Mutating a nanobody against an Actinomadura UTRA domain-containing protein

Target, the UTRA domain-containing protein or possibly one domain of it: MTPKTELKQVEEIDPPDEVATRLDLPEGEKTLIRKRHMFADERPVQLAASYISMSIAGGVDIAFPDTGPTGLYERLAERGHRVVRFTEEIESRRPTDEEADFLRISSAQHVLEVVRLAYDRVGRPIEAVVNVFPSQLWKLTYEWAAEE

Starting nanobody, with residues numbered sequentially along each chain: QVQLQESGGGLVMTGGSLRLSCAVSGRIDDLLAVAWFRQAPGKEREFVSGMLLGVNRTYSADSVKDRFTISRDKTKNTVYLQMNSLKPEDTAVYYCAAAELTEDRNIYDAKDYDYWGQGTQVTVSS

Predicted complex (target, then binder):
Amino acid sequence: MTPKTELKQVEEIDPPDEVATRLDLPEGEKTLIRKRHMFADERPVQLAASYISMSIAGGVDIAFPDTGPTGLYERLAERGHRVVRFTEEIESRRPTDEEADFLRISSAQHVLEVVRLAYDRVGRPIEAVVNVFPSQLWKLTYEWAAEE
Amino acid sequence: QVQLQESGGGLVMTGGSLRLSCAVSGRIDDLLAVAWFRQAPGKEREFVSGMLLGVNRTYSADSVKDRFTISRDKTKNTVYLQMNSLKPEDTAVYYCAAAELTEDRNIYDAKDYDYWGQGTQVTVSS
């Protein structure tokens, strides 16, 4: 399996209402979106959109897409926003037109939407990542430490 | 494909001002950044000032940040470099460059820019 990621968007936007709520954003606060399309063996398999409040994402360094998730979290930690906890919520839904077009599925098929929230040690939500998978081809597996 | 066309260079006295323009054509939505670099004779290209297009954030080399301002006119797809308080050491060919929206780009490094203009000469006389 040969993975490939295309970076599709790096932009300051008004977040979707659900994302704004999950990140506990003040009204009108904008987010940095980083949107990616992902492939395995040239087959489209996932969309991902990462959202971080602009008040946290601030500097050019965090907005720049030169790091993977580990590098981003290290830069956030250097600025006082160390991520220590994640949650995920999973929903089955119909795809948007964009999702169906990219994943090469019909609008009658379902996707799994997995929303991951990252929190710092005082419980502030730092990042929301909205992942979208074609549900008929994916199994989600979770592993975590039994403590904390 | 993206094409870049610089204009606005010329001869100016020490202490003077110039505004460079970079007209961007093609698939602009596919770009991460537009930046200005400069190259004096016998020297390597050096970063001057740039803009991350999606977040409308600017970044500049320390040597110019108090004198040079980068801006953008989205309706004309043009990026400007306003150069004030020019000094003889600012004499160089100025290049507009654009980086594709891809992973692992160092926005300060000329090697990570995919598209380049032809350059415009700026000469600052005493």

All structures here are computer models, and the binding outcomes are predictions drawn from them, not measurements.

Q: Can G54N be regarded as beneficial for engaging the target?

A: No, it is predicted to be severely detrimental. The binder's G54, in CDR2, makes a backbone-to-backbone hydrogen bond with E12 on a target strand. With asparagine there, the model finds no reliable way to dock the nanobody. Glycine probably provides the close approach or backbone shape this bond needs. The starting design remains the reference, the best design so far.

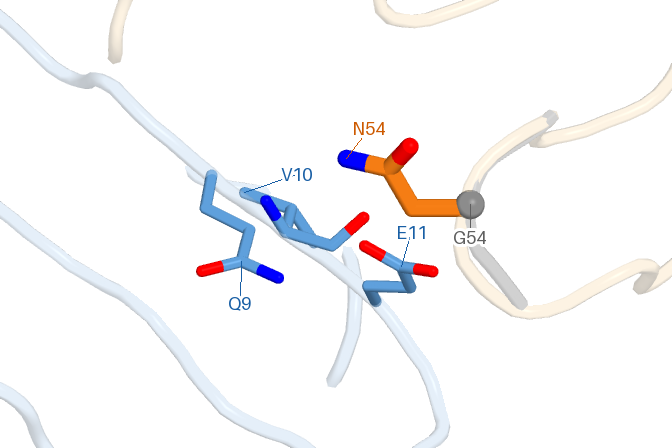
G54N laid onto the earlier pose near target Q9, V10 and E11, with the old side chain gray, the new one orange and target residues blue. Each close-up shows one of several predicted models, with close polar atoms joined by dashes; the text counts only contacts that most of the models share.

Q: In terms of predicted binding, is the Y108K variant an improvement or a regression over the reference?

A: Neither; it performs on par. Y108 in the binder's CDR3 only grazes target V60 and D61, and lysine holds no lasting contact, even with the acidic D61. The aromatic ring seems to contribute little here, and the reference stands.

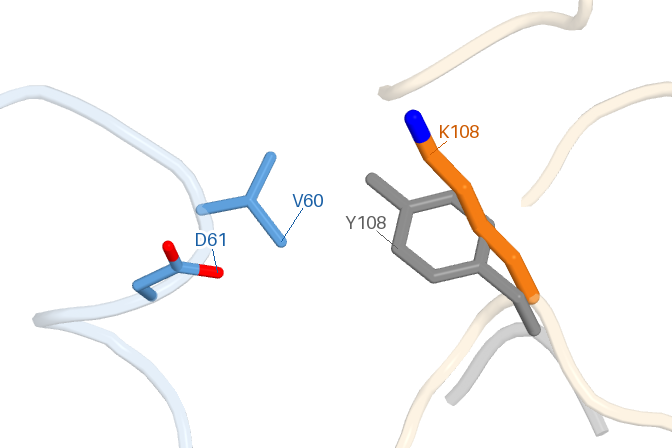
Y108K with target V60 and D61.

Q: If L32R and Y59L were adopted together, would they be worth keeping?

A: No, predicted binding declines sharply. The binder's L32, in CDR1, rests against target F64 and P65, while its Y59, in CDR2, lies on target V60. The double mutant has no dependable pose and is dropped. Putting a charge against this hydrophobic loop could be costly, as could shrinking the ring that covers it, but this step cannot separate the two.

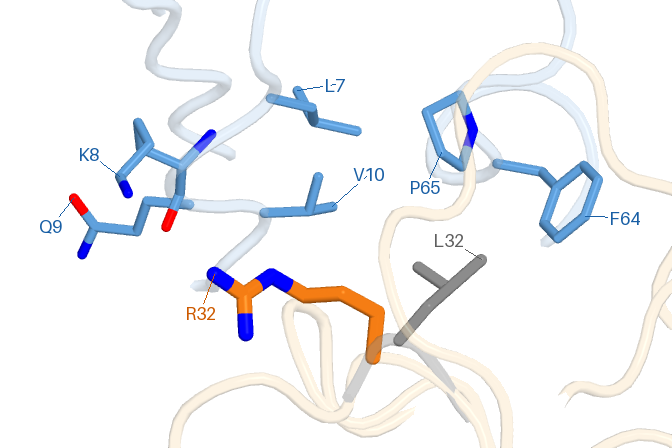
L32R laid onto the earlier pose, with target L7 through V10, F64 and P65.

Q: If we make T102V, do we lose predicted affinity?

A: No, we gain it. In the binder's CDR3, T102 lightly brushes target L7 and P65, and valine just as lightly brushes L7 and F64. Such faint contacts do not explain the gain well. Valine replaces a hydroxyl with a methyl at nearly the same size, which may suit these nonpolar neighbors. T102V joins the reference.

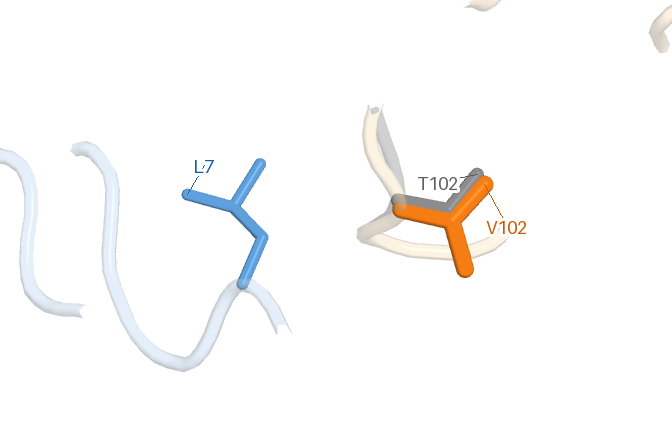
T102V beside target L7.

Q: What is the expected binding outcome of E103A?

A: It is likely to be greatly impaired relative to the reference. The binder's E103, in CDR3, lies against target L7 and forms a salt bridge with target R36, both on strands. Alanine has neither the reach nor the charge to do this, and no convincing complex emerges. The glutamate looks like an anchor, and it stays.

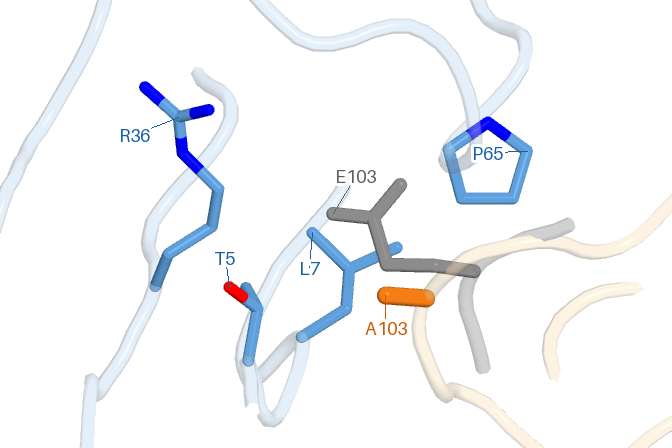
E103A with target T5, L7, R36 and P65.

Q: Suppose L52I were introduced into the binder. What would happen to its binding?

A: Probably little change at all. L52 in CDR2 sits against target V60 and F64, and isoleucine keeps V60 but loses F64. A similarly sized hydrophobic side chain apparently does enough here, though it offers no advantage, so leucine is retained.

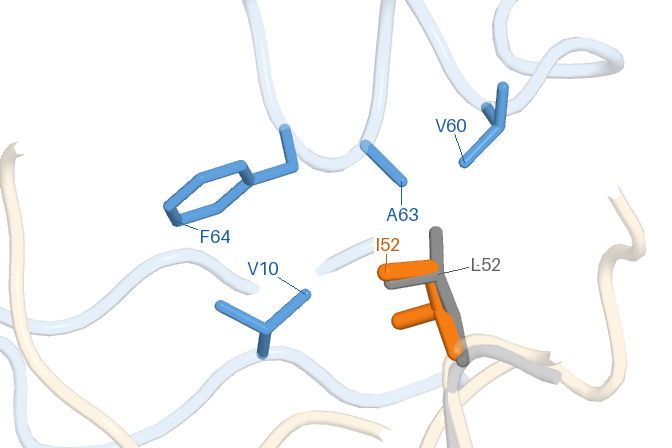
L52I among target V10, V60, A63 and F64.

Q: Can V102Y be regarded as helpful for engaging the target?

A: No, the prediction is that it does great harm. The binder's V102 only skims target L7 and F64, yet tyrosine leaves the model without a trustworthy pose. A lightly touching residue need not have room to grow. Threonine and valine both fit, so the bulky ring probably crowds the interface or distorts CDR3. Valine stays.

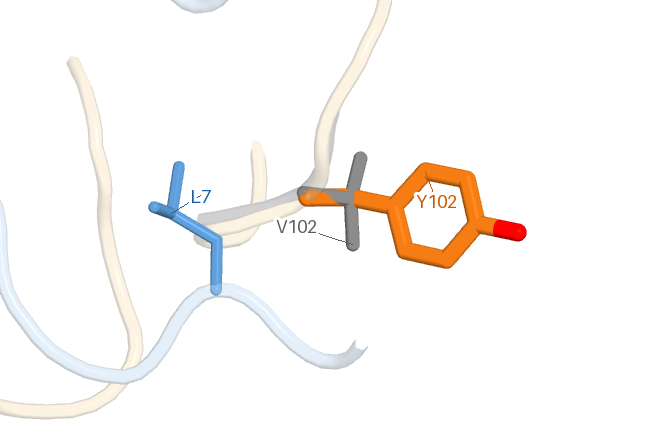
V102Y beside target L7.

Q: Is the variant with L101R, E103V and D114N an improvement or a regression in predicted binding?

A: A large regression. All three mutations are in the binder's CDR3. L101 lies along target L7, K8 and V10, E103 pairs with target R36, and D114 has no stable contact. The variant cannot be placed with confidence and is discarded. Given E103A, losing the glutamate may be explanation enough. Arginine at 101 also seems ill suited to hydrophobic residues flanking a lysine, but its own effect is unknown.

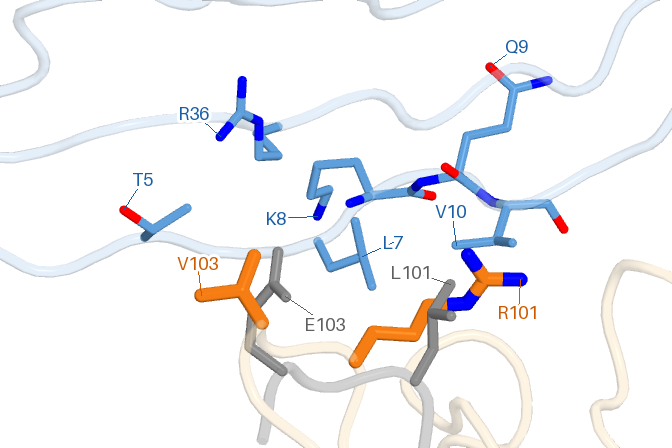
L101R and E103V with target T5, L7 through V10, and R36.

Q: If A99L and I107P were adopted, would they be worth keeping?

A: Yes, modelled binding improves. In the binder's CDR3, position 99 makes no persistent target contact as either alanine or leucine. I107 leans on target F64, and proline reaches both F64 and P65. Elsewhere, the binder's L32 trades target F64 for V10 and P65, its L52 gains target A63, and its R105 comes off F64.

Proline may stiffen CDR3 while offering a nonpolar ring to the target loop, and leucine may support the binder from within. Neither can be credited alone, and both enter the reference.

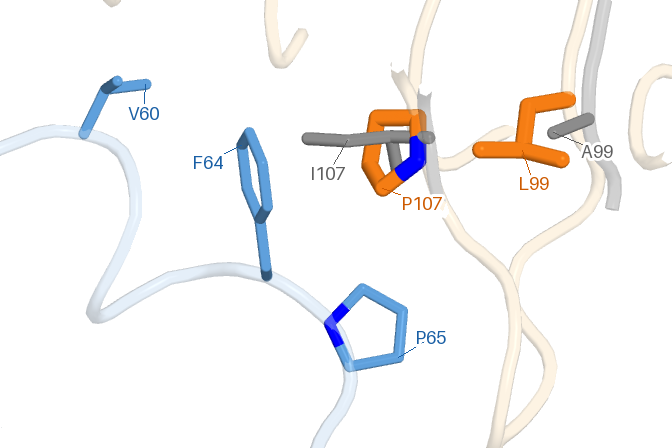
I107P and A99L with target V60, F64 and P65.

Q: If we make Y59W and Y108F, do we lose predicted affinity?

A: Yes, it falls. Tryptophan at binder position 59 touches target V60 and F64, as tyrosine does. The binder's Y108 now rests on F64, a contact that phenylalanine fails to hold. In addition, binder L52 loses target V60 and A63, and binder V55 loses A63. The larger tryptophan may push its CDR2 neighbors off the target, although Y108F could share the blame. Both tyrosines stay.

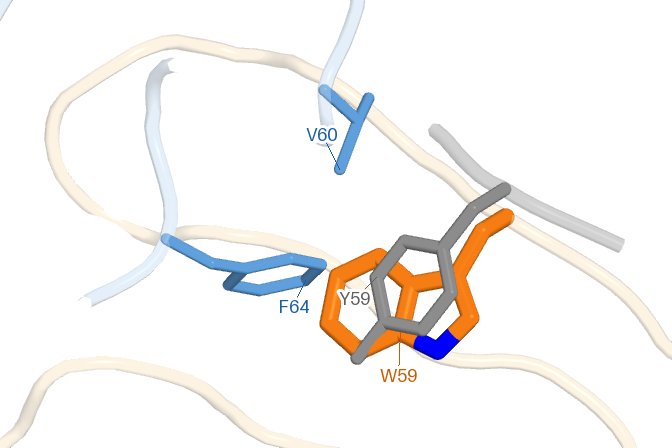
Y59W against target V60 and F64.

Q: What binding outcome is expected from D29S together with A110P?

A: One that is likely comparable to the reference. Neither binder position, 29 in CDR1 or 110 in CDR3, holds a consistent target contact before or after. Removing a charge and restricting the backbone at these sites seem to matter little together, and neither mutation is carried forward.

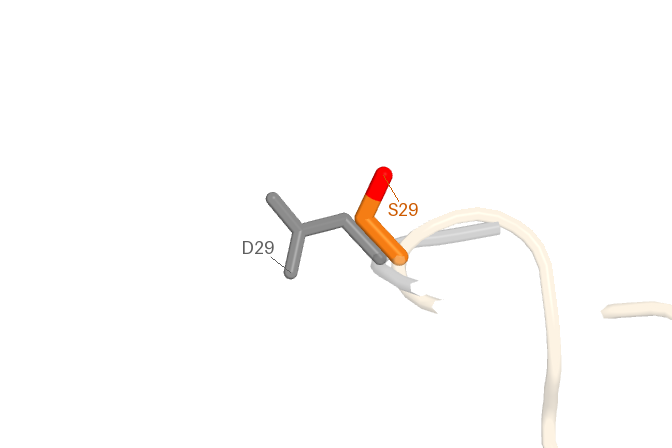
D29S, with no target residue close enough to be drawn.

Q: Suppose R105V were introduced. What would happen to the nanobody's binding?

A: It would probably stay much the same. R105 in the binder's CDR3 just reaches target P65, whereas valine settles against it. A small nonpolar side chain is a reasonable partner for proline, but the closer contact brings no clear benefit. The reference is unchanged.

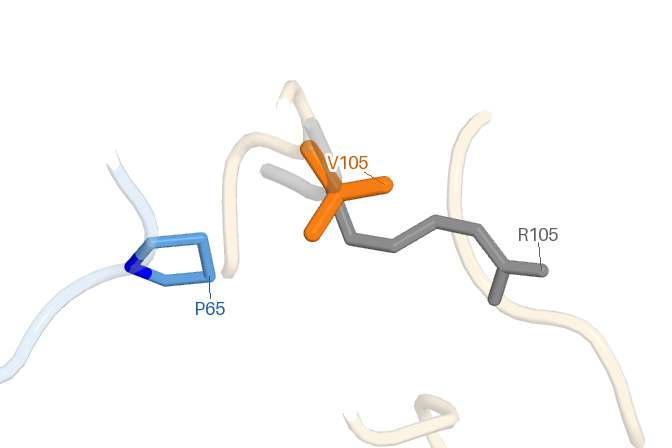
R105V next to target P65.

Q: Can V55I, V102A and R105V together be regarded as beneficial?

A: Yes, they are predicted to help binding. In the binder's CDR2, V55 contacts target E11, E12 and A63; the longer isoleucine keeps both glutamates and meets V60 in place of A63. Alanine at 102 grazes target L7 and P65, as valine does in the reference, and V105 again sits on P65. Binder L101 gains target Q9, while binder R57 loses its packing against V60.

Since R105V alone is neutral, the gain probably involves V55I, V102A or an interplay among the three. Isoleucine may fill the space between target strand and loop, and alanine may let CDR3 settle closer. All three join the reference.

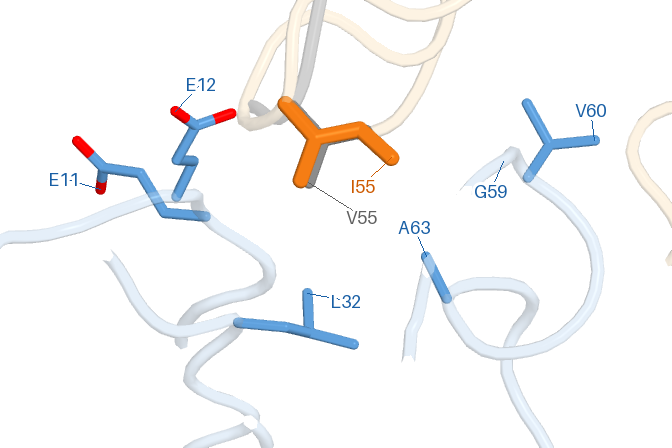
V55I with target E11, E12, L32, G59, V60 and A63.

Q: For predicted binding, is the variant with G54R, R57Q and E103W an improvement or a regression?

A: A steep regression. In the reference, binder G54 hydrogen bonds to the backbone of target E12, and binder R57 forms a salt bridge with the same residue. Binder E103 lies against target T5, L7 and R36, pairing with the arginine's charge. The variant yields no credible pose and is set aside. It removes both salt bridges and the glycine at once. Earlier single mutations make 54 and 103 suspects, while the cost of R57Q remains unknown.

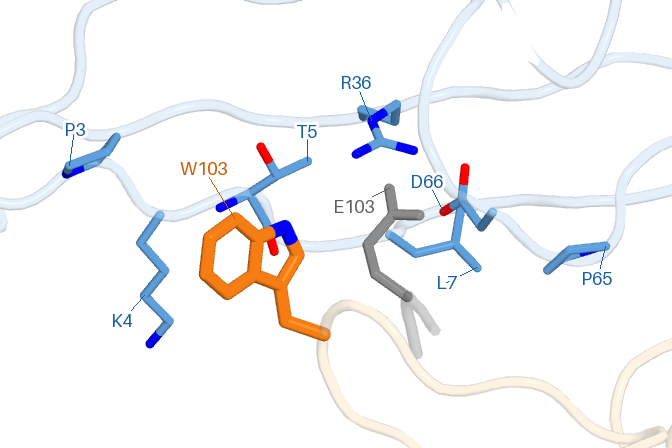
E103W with nearby target residues including T5, L7, R36, P65 and D66.

Q: If Y108H were adopted, would it be worth keeping?

A: Not especially; computed binding barely changes. Histidine at this CDR3 position rests on target F64 just as tyrosine does. Together with the earlier Y108K result, this suggests a tolerant spot at the edge of the interface. Tyrosine stays.

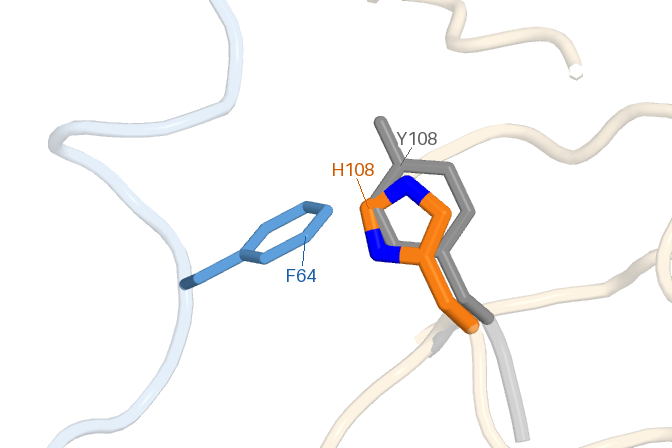
Y108H against target F64.

The best design overall is the reference from step 13, which carries V55I, A99L, T102A, R105V and I107P. It is predicted to bind far better than the start, and its interface is modelled with confidence.

Final nanobody: QVQLQESGGGLVMTGGSLRLSCAVSGRIDDLLAVAWFRQAPGKEREFVSGMLLGINRTYSADSVKDRFTISRDKTKNTVYLQMNSLKPEDTAVYYCAALELAEDVNPYDAKDYDYWGQGTQVTVSS

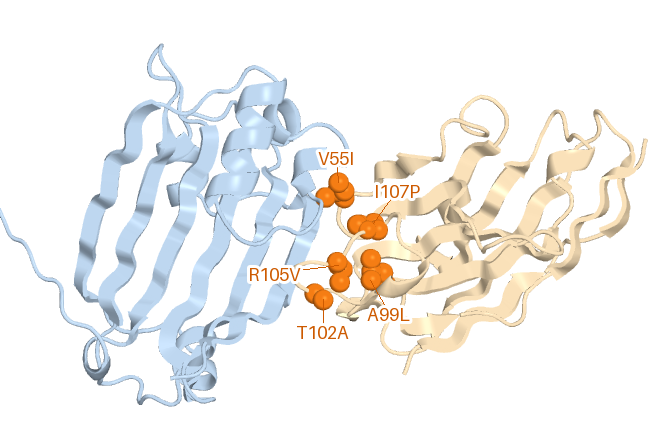
The whole final complex, with the target pale blue, the binder pale orange and side chains that differ from the start as orange spheres.

Q: What does this target want from a binder?

A: The predictions favor polar anchors around a hydrophobic center. Glycine at binder position 54 bonds to the backbone of target E12, and glutamate at 103 pairs with target R36; a single substitution at either is very damaging in the models. Arginine at 57 adds a salt bridge to E12, though it is never tested alone.

The target's V60, A63, F64 and P65 are best covered by nonpolar or aromatic side chains, here the binder's L32, L52, I55, Y59, V105 and P107. Binder L101 lies along the target strand at L7, Q9 and V10. Position 102 fares well with valine, or with alanine in combination, while 52, 105 and 108 tolerate some variation.

The predictions argue against a side chain at 54, loss of the acid at 103 and a large ring at 102. Less certainly, because these mutations come only in groups, they also disfavor arginine at 32 or 101 and replacing the tyrosine at 59 with leucine or tryptophan.